The binder in this design covers a mostly helical patch of a bacterial L-rhamnose mutarotase, where aromatic and leucine side chains lie among several acidic residues and a lysine. It is a nanobody, numbered sequentially along its chain and not by an antibody scheme.

Target: MTKRYTMALDLKDDPTLIAEYEKFHQAVWPEIQKSIKDAGIEVMEIYRWENRLFMIMETTEDFSFEKKAAMDAANPKVREWEDLMWTYQQGLPGVPEGEKWQVMNKIFEL

Starting nanobody: QVQLVESGGGLVQVGGSLRLSCVVSGSYSDGAVMGWYRQAPGKRREMVADIFNEDLIDYAGSVKGRFTISRDNAKKTSYLQMNNVKPEDTGVYYCRLAFRDIYWGQGTQVTVSS

Predicted complex (target, then binder):
């Protein structure tokens, strides 16, 4: 069975930085794509409106955020990518400094 | 600590060529975005060229076909080759590096004379 997560994050509200962020996602580094798949993420889609991001992930049943975090910490390319992405990203209002994507709650399903 | 040092600015005649260089000292990532921006008197700083990697390069429409950005990661250097320069190319040219933060050089003056 697959698991589904929805997550939010902001970008710094600067048109130049937003455009650069999107440019990087036209050609995500192969090492990053592999790390995502190795963690058990089968689908990952990121949407933007203004400076706000919305991510949908679908994962294998045995996926865990804790395991992914451990894999990422041990991968120099993932650390480099995350540092680069911080150039463009910013936390949501009210979220502690340094925290990134926040898991969203489902409030309706037809 | 990251510092950017530009060189190669100066006086150039209309239709001539000039090559700008920017050397990064301190932390450097091959994944960083390097770019050149310029500011003409009385105008806002504008993008001239950005290089994300060898296959992803953006140019301002006004310089496309005349200017070329390149980088040498081993030397931590970006280059802006300016060909067929025009009077409107006059301004201060700034090197820019994007990685975890945005870093700017001090700027180098380019003056196009007839």
């Amino acid at each position: 069975m697959t698991k589904r997560y929805t997550m939010a994050l902001d970008l710094k509200d600067d048109p130049t930085l937003i455009a650069e962020y999107e440019k990087f996602h036209q050609a995500v580094w192969p090492e990053i794509q592999k790390s995502i798949k190795d963690a058990g993420i089968e689908v990952m889609e990121i949407y933007r409106w203004e400076n706000r991001l919305f991510m949908i992930m679908e994962t294998t049943e045995d996926f865990s955020f804790e395991k992914k975090a451990a894999m990422d910490a041990a991968n120099p390319k993932v650390r480099e990518w995350e540092d680069l992405m911080w150039t463009y990203q910013q936390g949501l209002p009210g979220v502690p400094e340094g925290e990134k994507w926040q898991v969203m709650n489902k409030i309706f399903e037809l | 600590q990251v510092q950017l040092v530009e060189s190669g600015g100066g006086l150039v005649q209309v239709g001539g060529s000039l090559r700008l260089s920017c050397v990064v000292s301190g932390s450097y990532s091959d994944g960083a975005v390097m770019g050149w921006y310029r500011q003409a008197p009385g105008k806002r700083r504008e993008m001239v060229a950005d290089i994300f990697n060898e296959d992803l390069i953006d140019y301002a429409g006004s310089v496309k076909g005349r200017f070329t950005i390149s980088r040498d990661n081993a030397k931590k250097t970006s280059y802006l080759q300016m060909n067929n320069v025009k009077p409107e190319d006059t301004g201060v040219y700034y090197c820019r590096l994007a990685f975890r933060d945005i870093y700017w050089g001090q700027g180098t003056q380019v003056t196009v004379s007839s």

At the outset, CDR1 places V33 against target F24 and hydrogen-bonds through S29 to target E80. In CDR2, F52 lies across target E20, K23 and F24. CDR3 rests F99 on target E80, D83 and L84, and pairs R96 and R100 with target E20 and D83, respectively. Every structure and outcome here is predicted, not measured.

## G31->L

How does leucine fare in place of this CDR1 glycine?

Prediction: The mutant underperforms the starting design in silico. G31 only grazes target F24, W29, E80 and L84, and with leucine the nanobody cannot be placed reliably. A bulky, nonpolar side chain may fit poorly here.

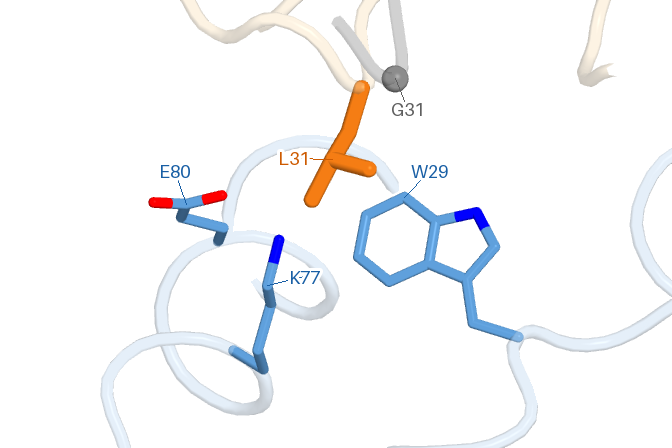
G31->L, with the old residue gray, the new one orange and target W29, K77 and E80 blue. Only one of the repeated predictions is pictured each time, with dashes for its possible hydrogen bonds; only those that persist from model to model count as bonds in the text.

## G31->P

What about proline at the same position?

Prediction: A large predicted loss. Glycine's light contacts give way to an uncertain binding mode. Proline restricts the backbone and may forbid a loop shape that glycine allows.

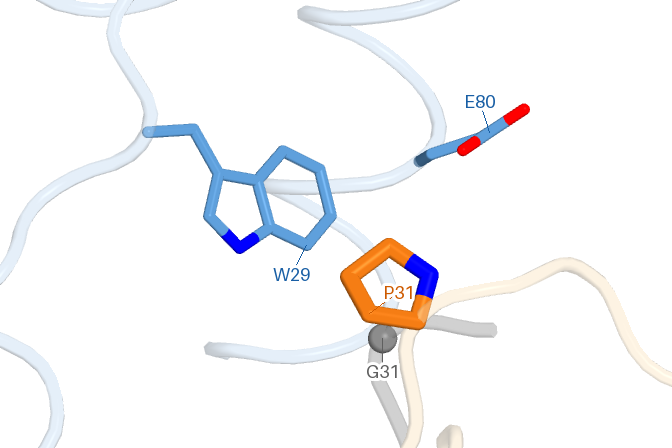
G31->P beside target W29 and E80.

## R96->L

What happens when this CDR3 arginine becomes leucine?

Prediction: The modelled interaction gets much weaker. R96 forms a salt bridge with target E20, while the mutant yields no convincing complex. Leucine cannot pair with a carboxylate, which probably explains the drop.

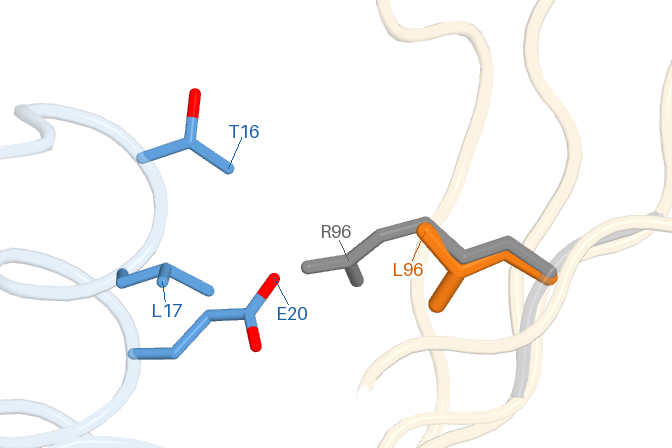
R96->L overlaid on the earlier design's pose, with target T16, L17 and E20.

## D101->Y

Does trading aspartate for tyrosine in CDR3 matter?

Prediction: Predicted binding is essentially unchanged, and the starting design remains the running best. Both residues merely brush target T87, so this side chain seems to contribute little.

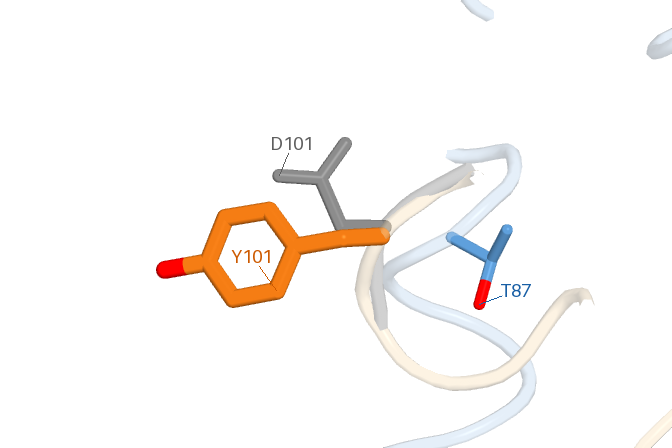
D101->Y next to target T87.

## N53->T

What does threonine do in place of this CDR2 asparagine?

Prediction: Predicted binding is improved, and this mutant becomes the running best. N53 has no consistent partner, whereas T53 lightly meets target F24, A27 and W29. Binder L56 also settles against target A27, suggesting that the compact, branched threonine helps seat the loop.

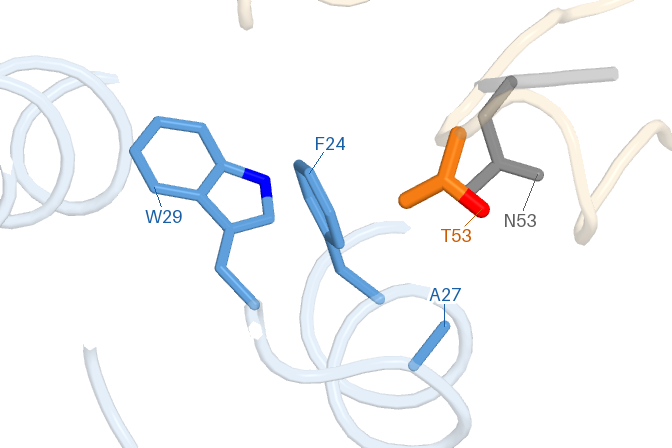
N53->T with target F24, A27 and W29.

## G31->S

With T53 in place, how does a small polar residue do at binder position 31?

Prediction: It is inferior by the score. Where glycine skims the surface, serine presses against target W29 and E80 and hydrogen-bonds to the latter. However, binder L56 and I102 lose their packing against target A27 and T87, respectively, which may outweigh the new bond.

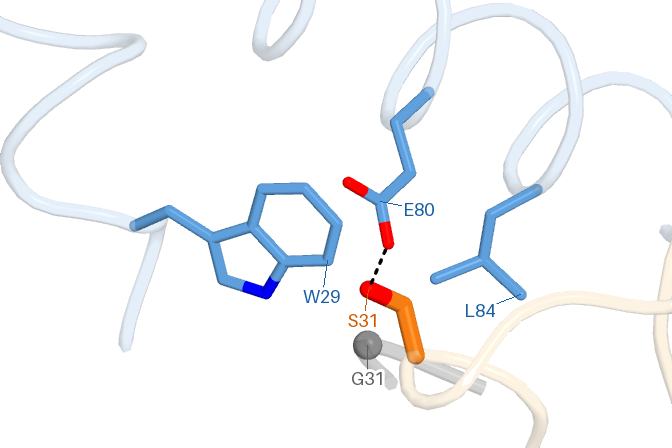
G31->S among target W29, E80 and L84.

## A98->I

What if this CDR3 alanine grows into isoleucine?

Prediction: Predicted binding is sharply reduced. A98 sits just within reach of target L84, T87 and Y88, and the mutant has no dependable docking position. There may be too little room for a branched side chain.

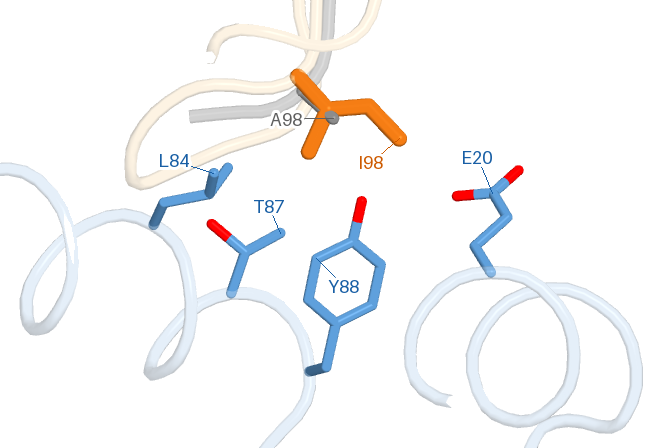
A98->I near target E20, L84, T87 and Y88.

## A98->P

And if the same alanine becomes proline?

Prediction: A predicted gain, so P98 joins T53 in the running best. Proline keeps alanine's faint contacts and adds one with target E20. Meanwhile, binder Y37 loses a hydrogen bond to target E20, and binder L56 and D58 stop packing against target A27 and K23, respectively. The contacts do not explain the gain, though proline might usefully stiffen CDR3.

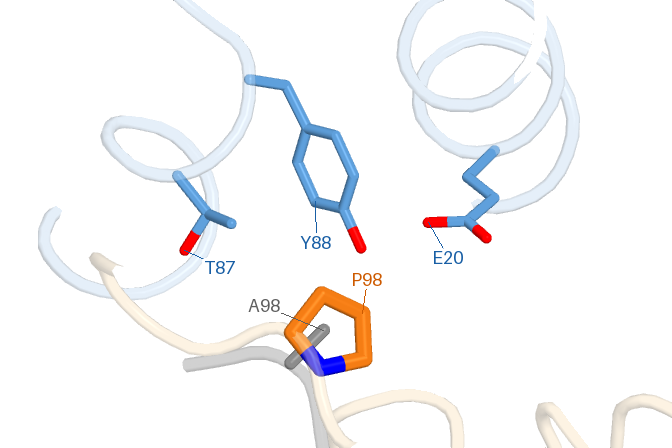
A98->P with target E20, T87 and Y88.

## V33->L

What comes of lengthening this CDR1 valine to leucine?

Prediction: The modelled interaction gets stronger, and L33 is carried forward. By this stage, V33 only grazes target E20, F24 and Y88. Leucine fits snugly against E20 and F24, its extra carbon apparently closing a gap beside the aromatic ring.

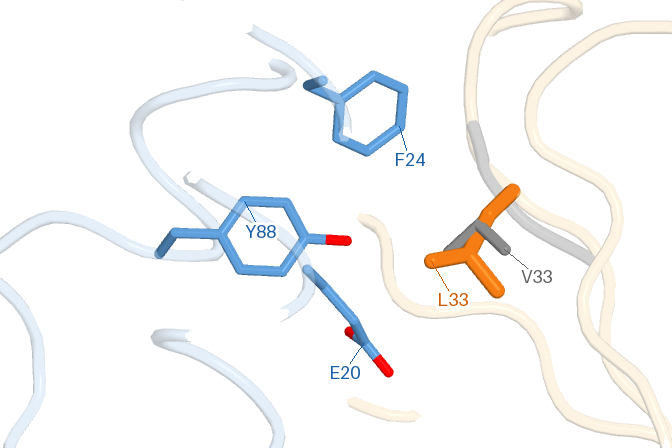
V33->L facing target E20, F24 and Y88.

## D58->G

What follows from removing this CDR2 side chain?

Prediction: The mutant is far inferior by the score. In the running best, D58 forms a salt bridge with target K23, while glycine makes no lasting contact. Binder D50 takes over the pairing, and binder R100 packs against target D83, but these seem poor compensation.

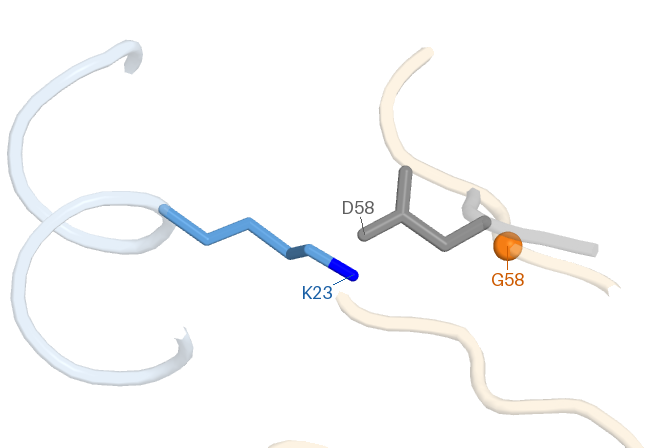
D58->G beside target K23.

## L33->H

How does histidine compare with the new CDR1 leucine?

Prediction: It underperforms by a wide margin in silico. Histidine keeps the packing against target E20 and F24 and adds hydrogen bonds to target E20 and Y88, so contacts alone do not account for this. Burying a polar ring may cost more than those bonds return.

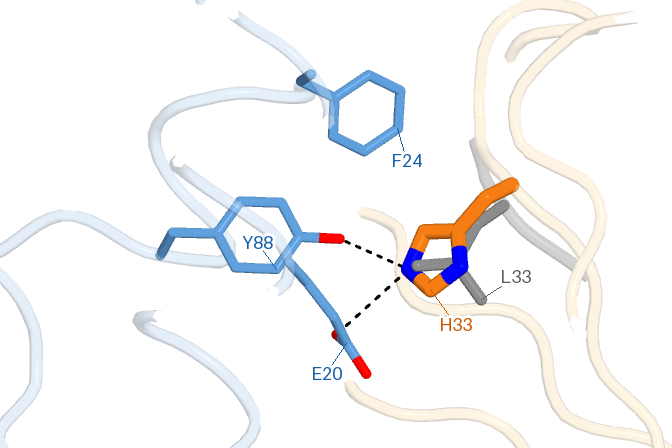
L33->H with target E20, F24 and Y88.

## A32->N

What does asparagine do at the neighboring CDR1 position?

Prediction: The predicted loss is large. Alanine makes glancing contact with target F24 and L84, and asparagine leaves the complex poorly defined. A larger polar group may be unwelcome beside these hydrophobic residues.

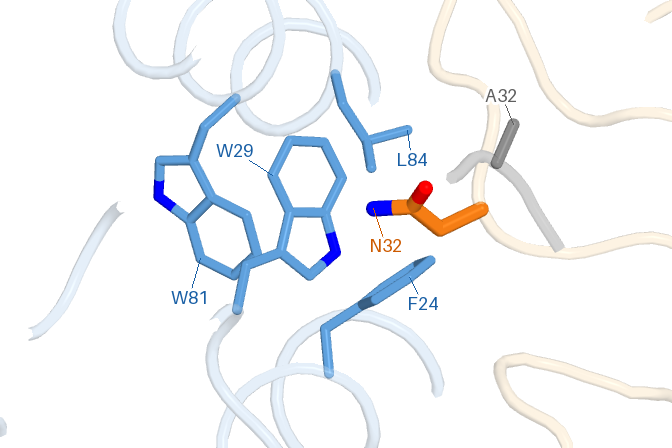
A32->N overlaid on the earlier design's pose, with target F24, W29, W81 and L84.

## R96->M

Can methionine stand in for the binder's R96?

Prediction: Predicted binding is greatly reduced. The salt bridge to target E20 is no longer possible, and no reliable arrangement emerges. Methionine is long and flexible like arginine, which points to the charged tip as the missing piece.

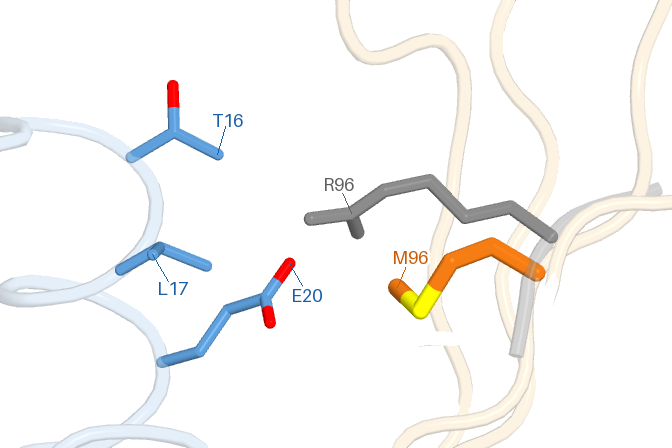
R96->M near target T16, L17 and E20.

## G31->N

How does asparagine fare at the binder's G31?

Prediction: Modelled binding holds about level, and the running best keeps glycine. Asparagine replaces glycine's fleeting contacts with packing against target W29 and a hydrogen bond to target E80. These may just offset the cost of giving up glycine.

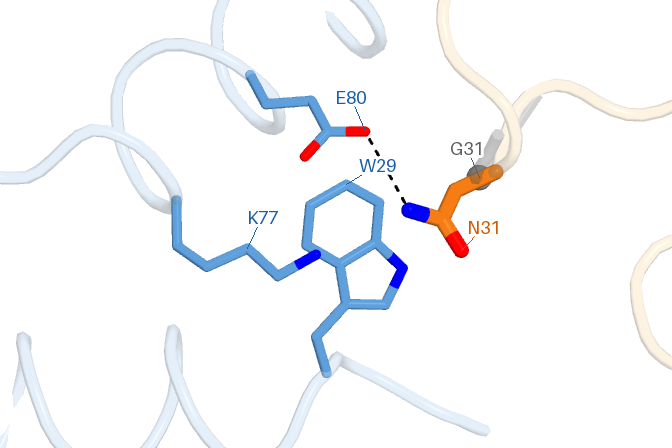
G31->N beside target W29, K77 and E80.

## R96->N

What if binder position 96 is polar but neutral?

Prediction: The modelled interaction becomes far weaker, and the nanobody's placement is uncertain. Short, uncharged asparagine presumably cannot reproduce arginine's salt bridge to target E20, in line with leucine and methionine.

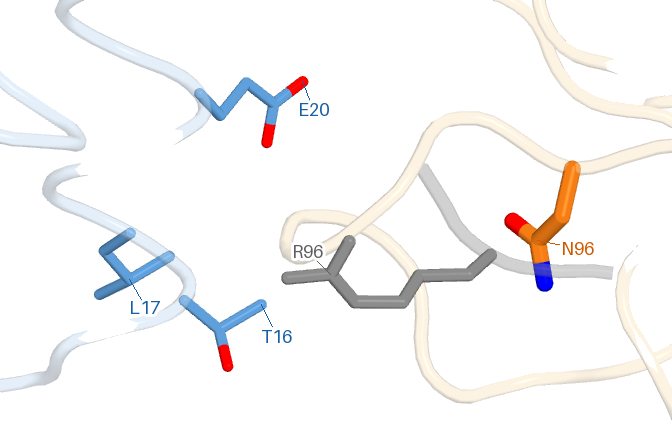
R96->N with target T16, L17 and E20.

## I102->Q

What is the effect of glutamine at this CDR3 isoleucine?

Prediction: A steep predicted loss. I102 only skims target L17 and T87 in the running best, yet the mutant gives no trustworthy complex. Such light contacts hardly explain that, although isoleucine might also support the loop's shape.

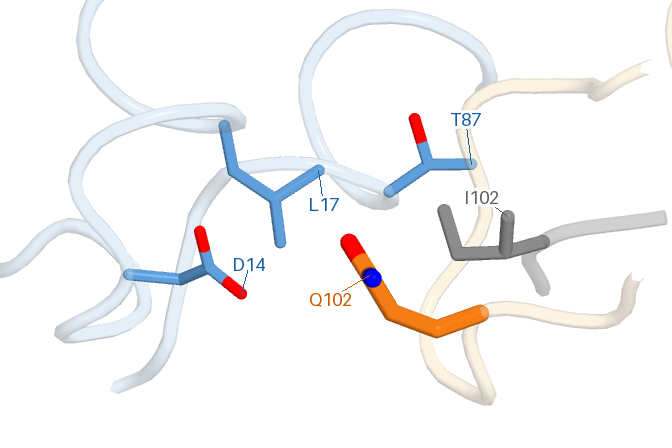
I102->Q near target D14, L17 and T87.

## L33->D

How does an acid do at binder position 33?

Prediction: By the score, it is far inferior. Leucine nestles against target E20 and F24, but with aspartate no clear binding mode appears. It probably both sacrifices hydrophobic contact and repels target E20.

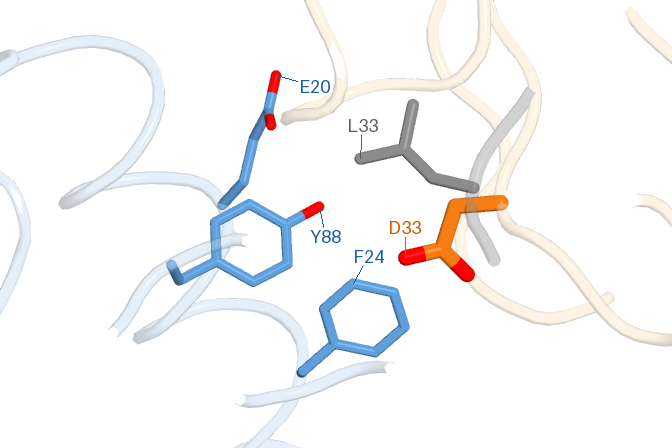
L33->D overlaid on the earlier design's pose, with target E20, F24 and Y88.

## G31->E

What does glutamate do in place of the binder's G31?

Prediction: The mutant underperforms badly in silico. Glycine lies lightly against target F24, W29, E80 and L84, while glutamate leaves the docking in doubt. Added bulk and repulsion from target E80 are plausible causes.

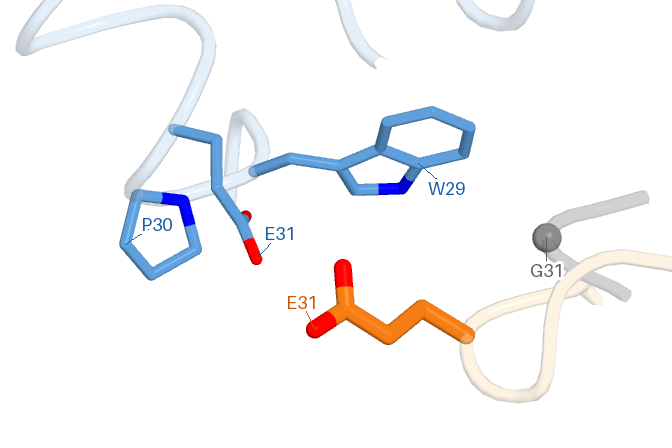
G31->E on the binder, with the target's W29, P30 and E31.

## What this target wants

The best design overall carries V33->L, N53->T and A98->P. It far outperforms the start in silico, and its interface is predicted with confidence.

Final nanobody: QVQLVESGGGLVQVGGSLRLSCVVSGSYSDGALMGWYRQAPGKRREMVADIFTEDLIDYAGSVKGRFTISRDNAKKTSYLQMNNVKPEDTGVYYCRLPFRDIYWGQGTQVTVSS

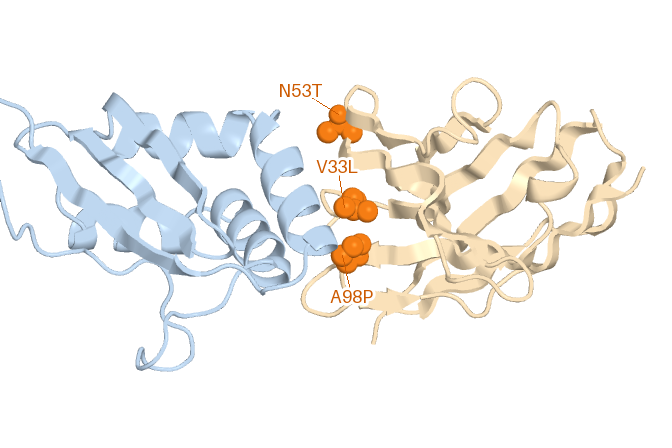
The final complex, with the target pale blue, the binder pale orange and the side chains changed from the start as orange spheres.

The predictions favor complementary charges: binder R96 opposite target E20, and binder D58 opposite target K23. Every tested replacement of either brings a large predicted loss. They also favor leucine at binder position 33, against target E20 and F24, over the shorter valine and especially over histidine or aspartate.

Binder S29, F52, L56, F99 and R100 supply most of the remaining modelled interface, though no mutant tests them. Binder D50, also untested, still sits near the like charge of target E20.

Among the binder's lightly contacting positions, the predictions prefer threonine at 53 and proline at 98, along with the original alanine at 32 and isoleucine at 102. Position 31 does best with glycine or asparagine, and 101 accepts aspartate or tyrosine. The computed results argue against isoleucine at 98, polar replacements at 32 and 102, and leucine, serine, proline or glutamate at 31. An extra hydrogen bond is no guarantee of a predicted gain on this surface.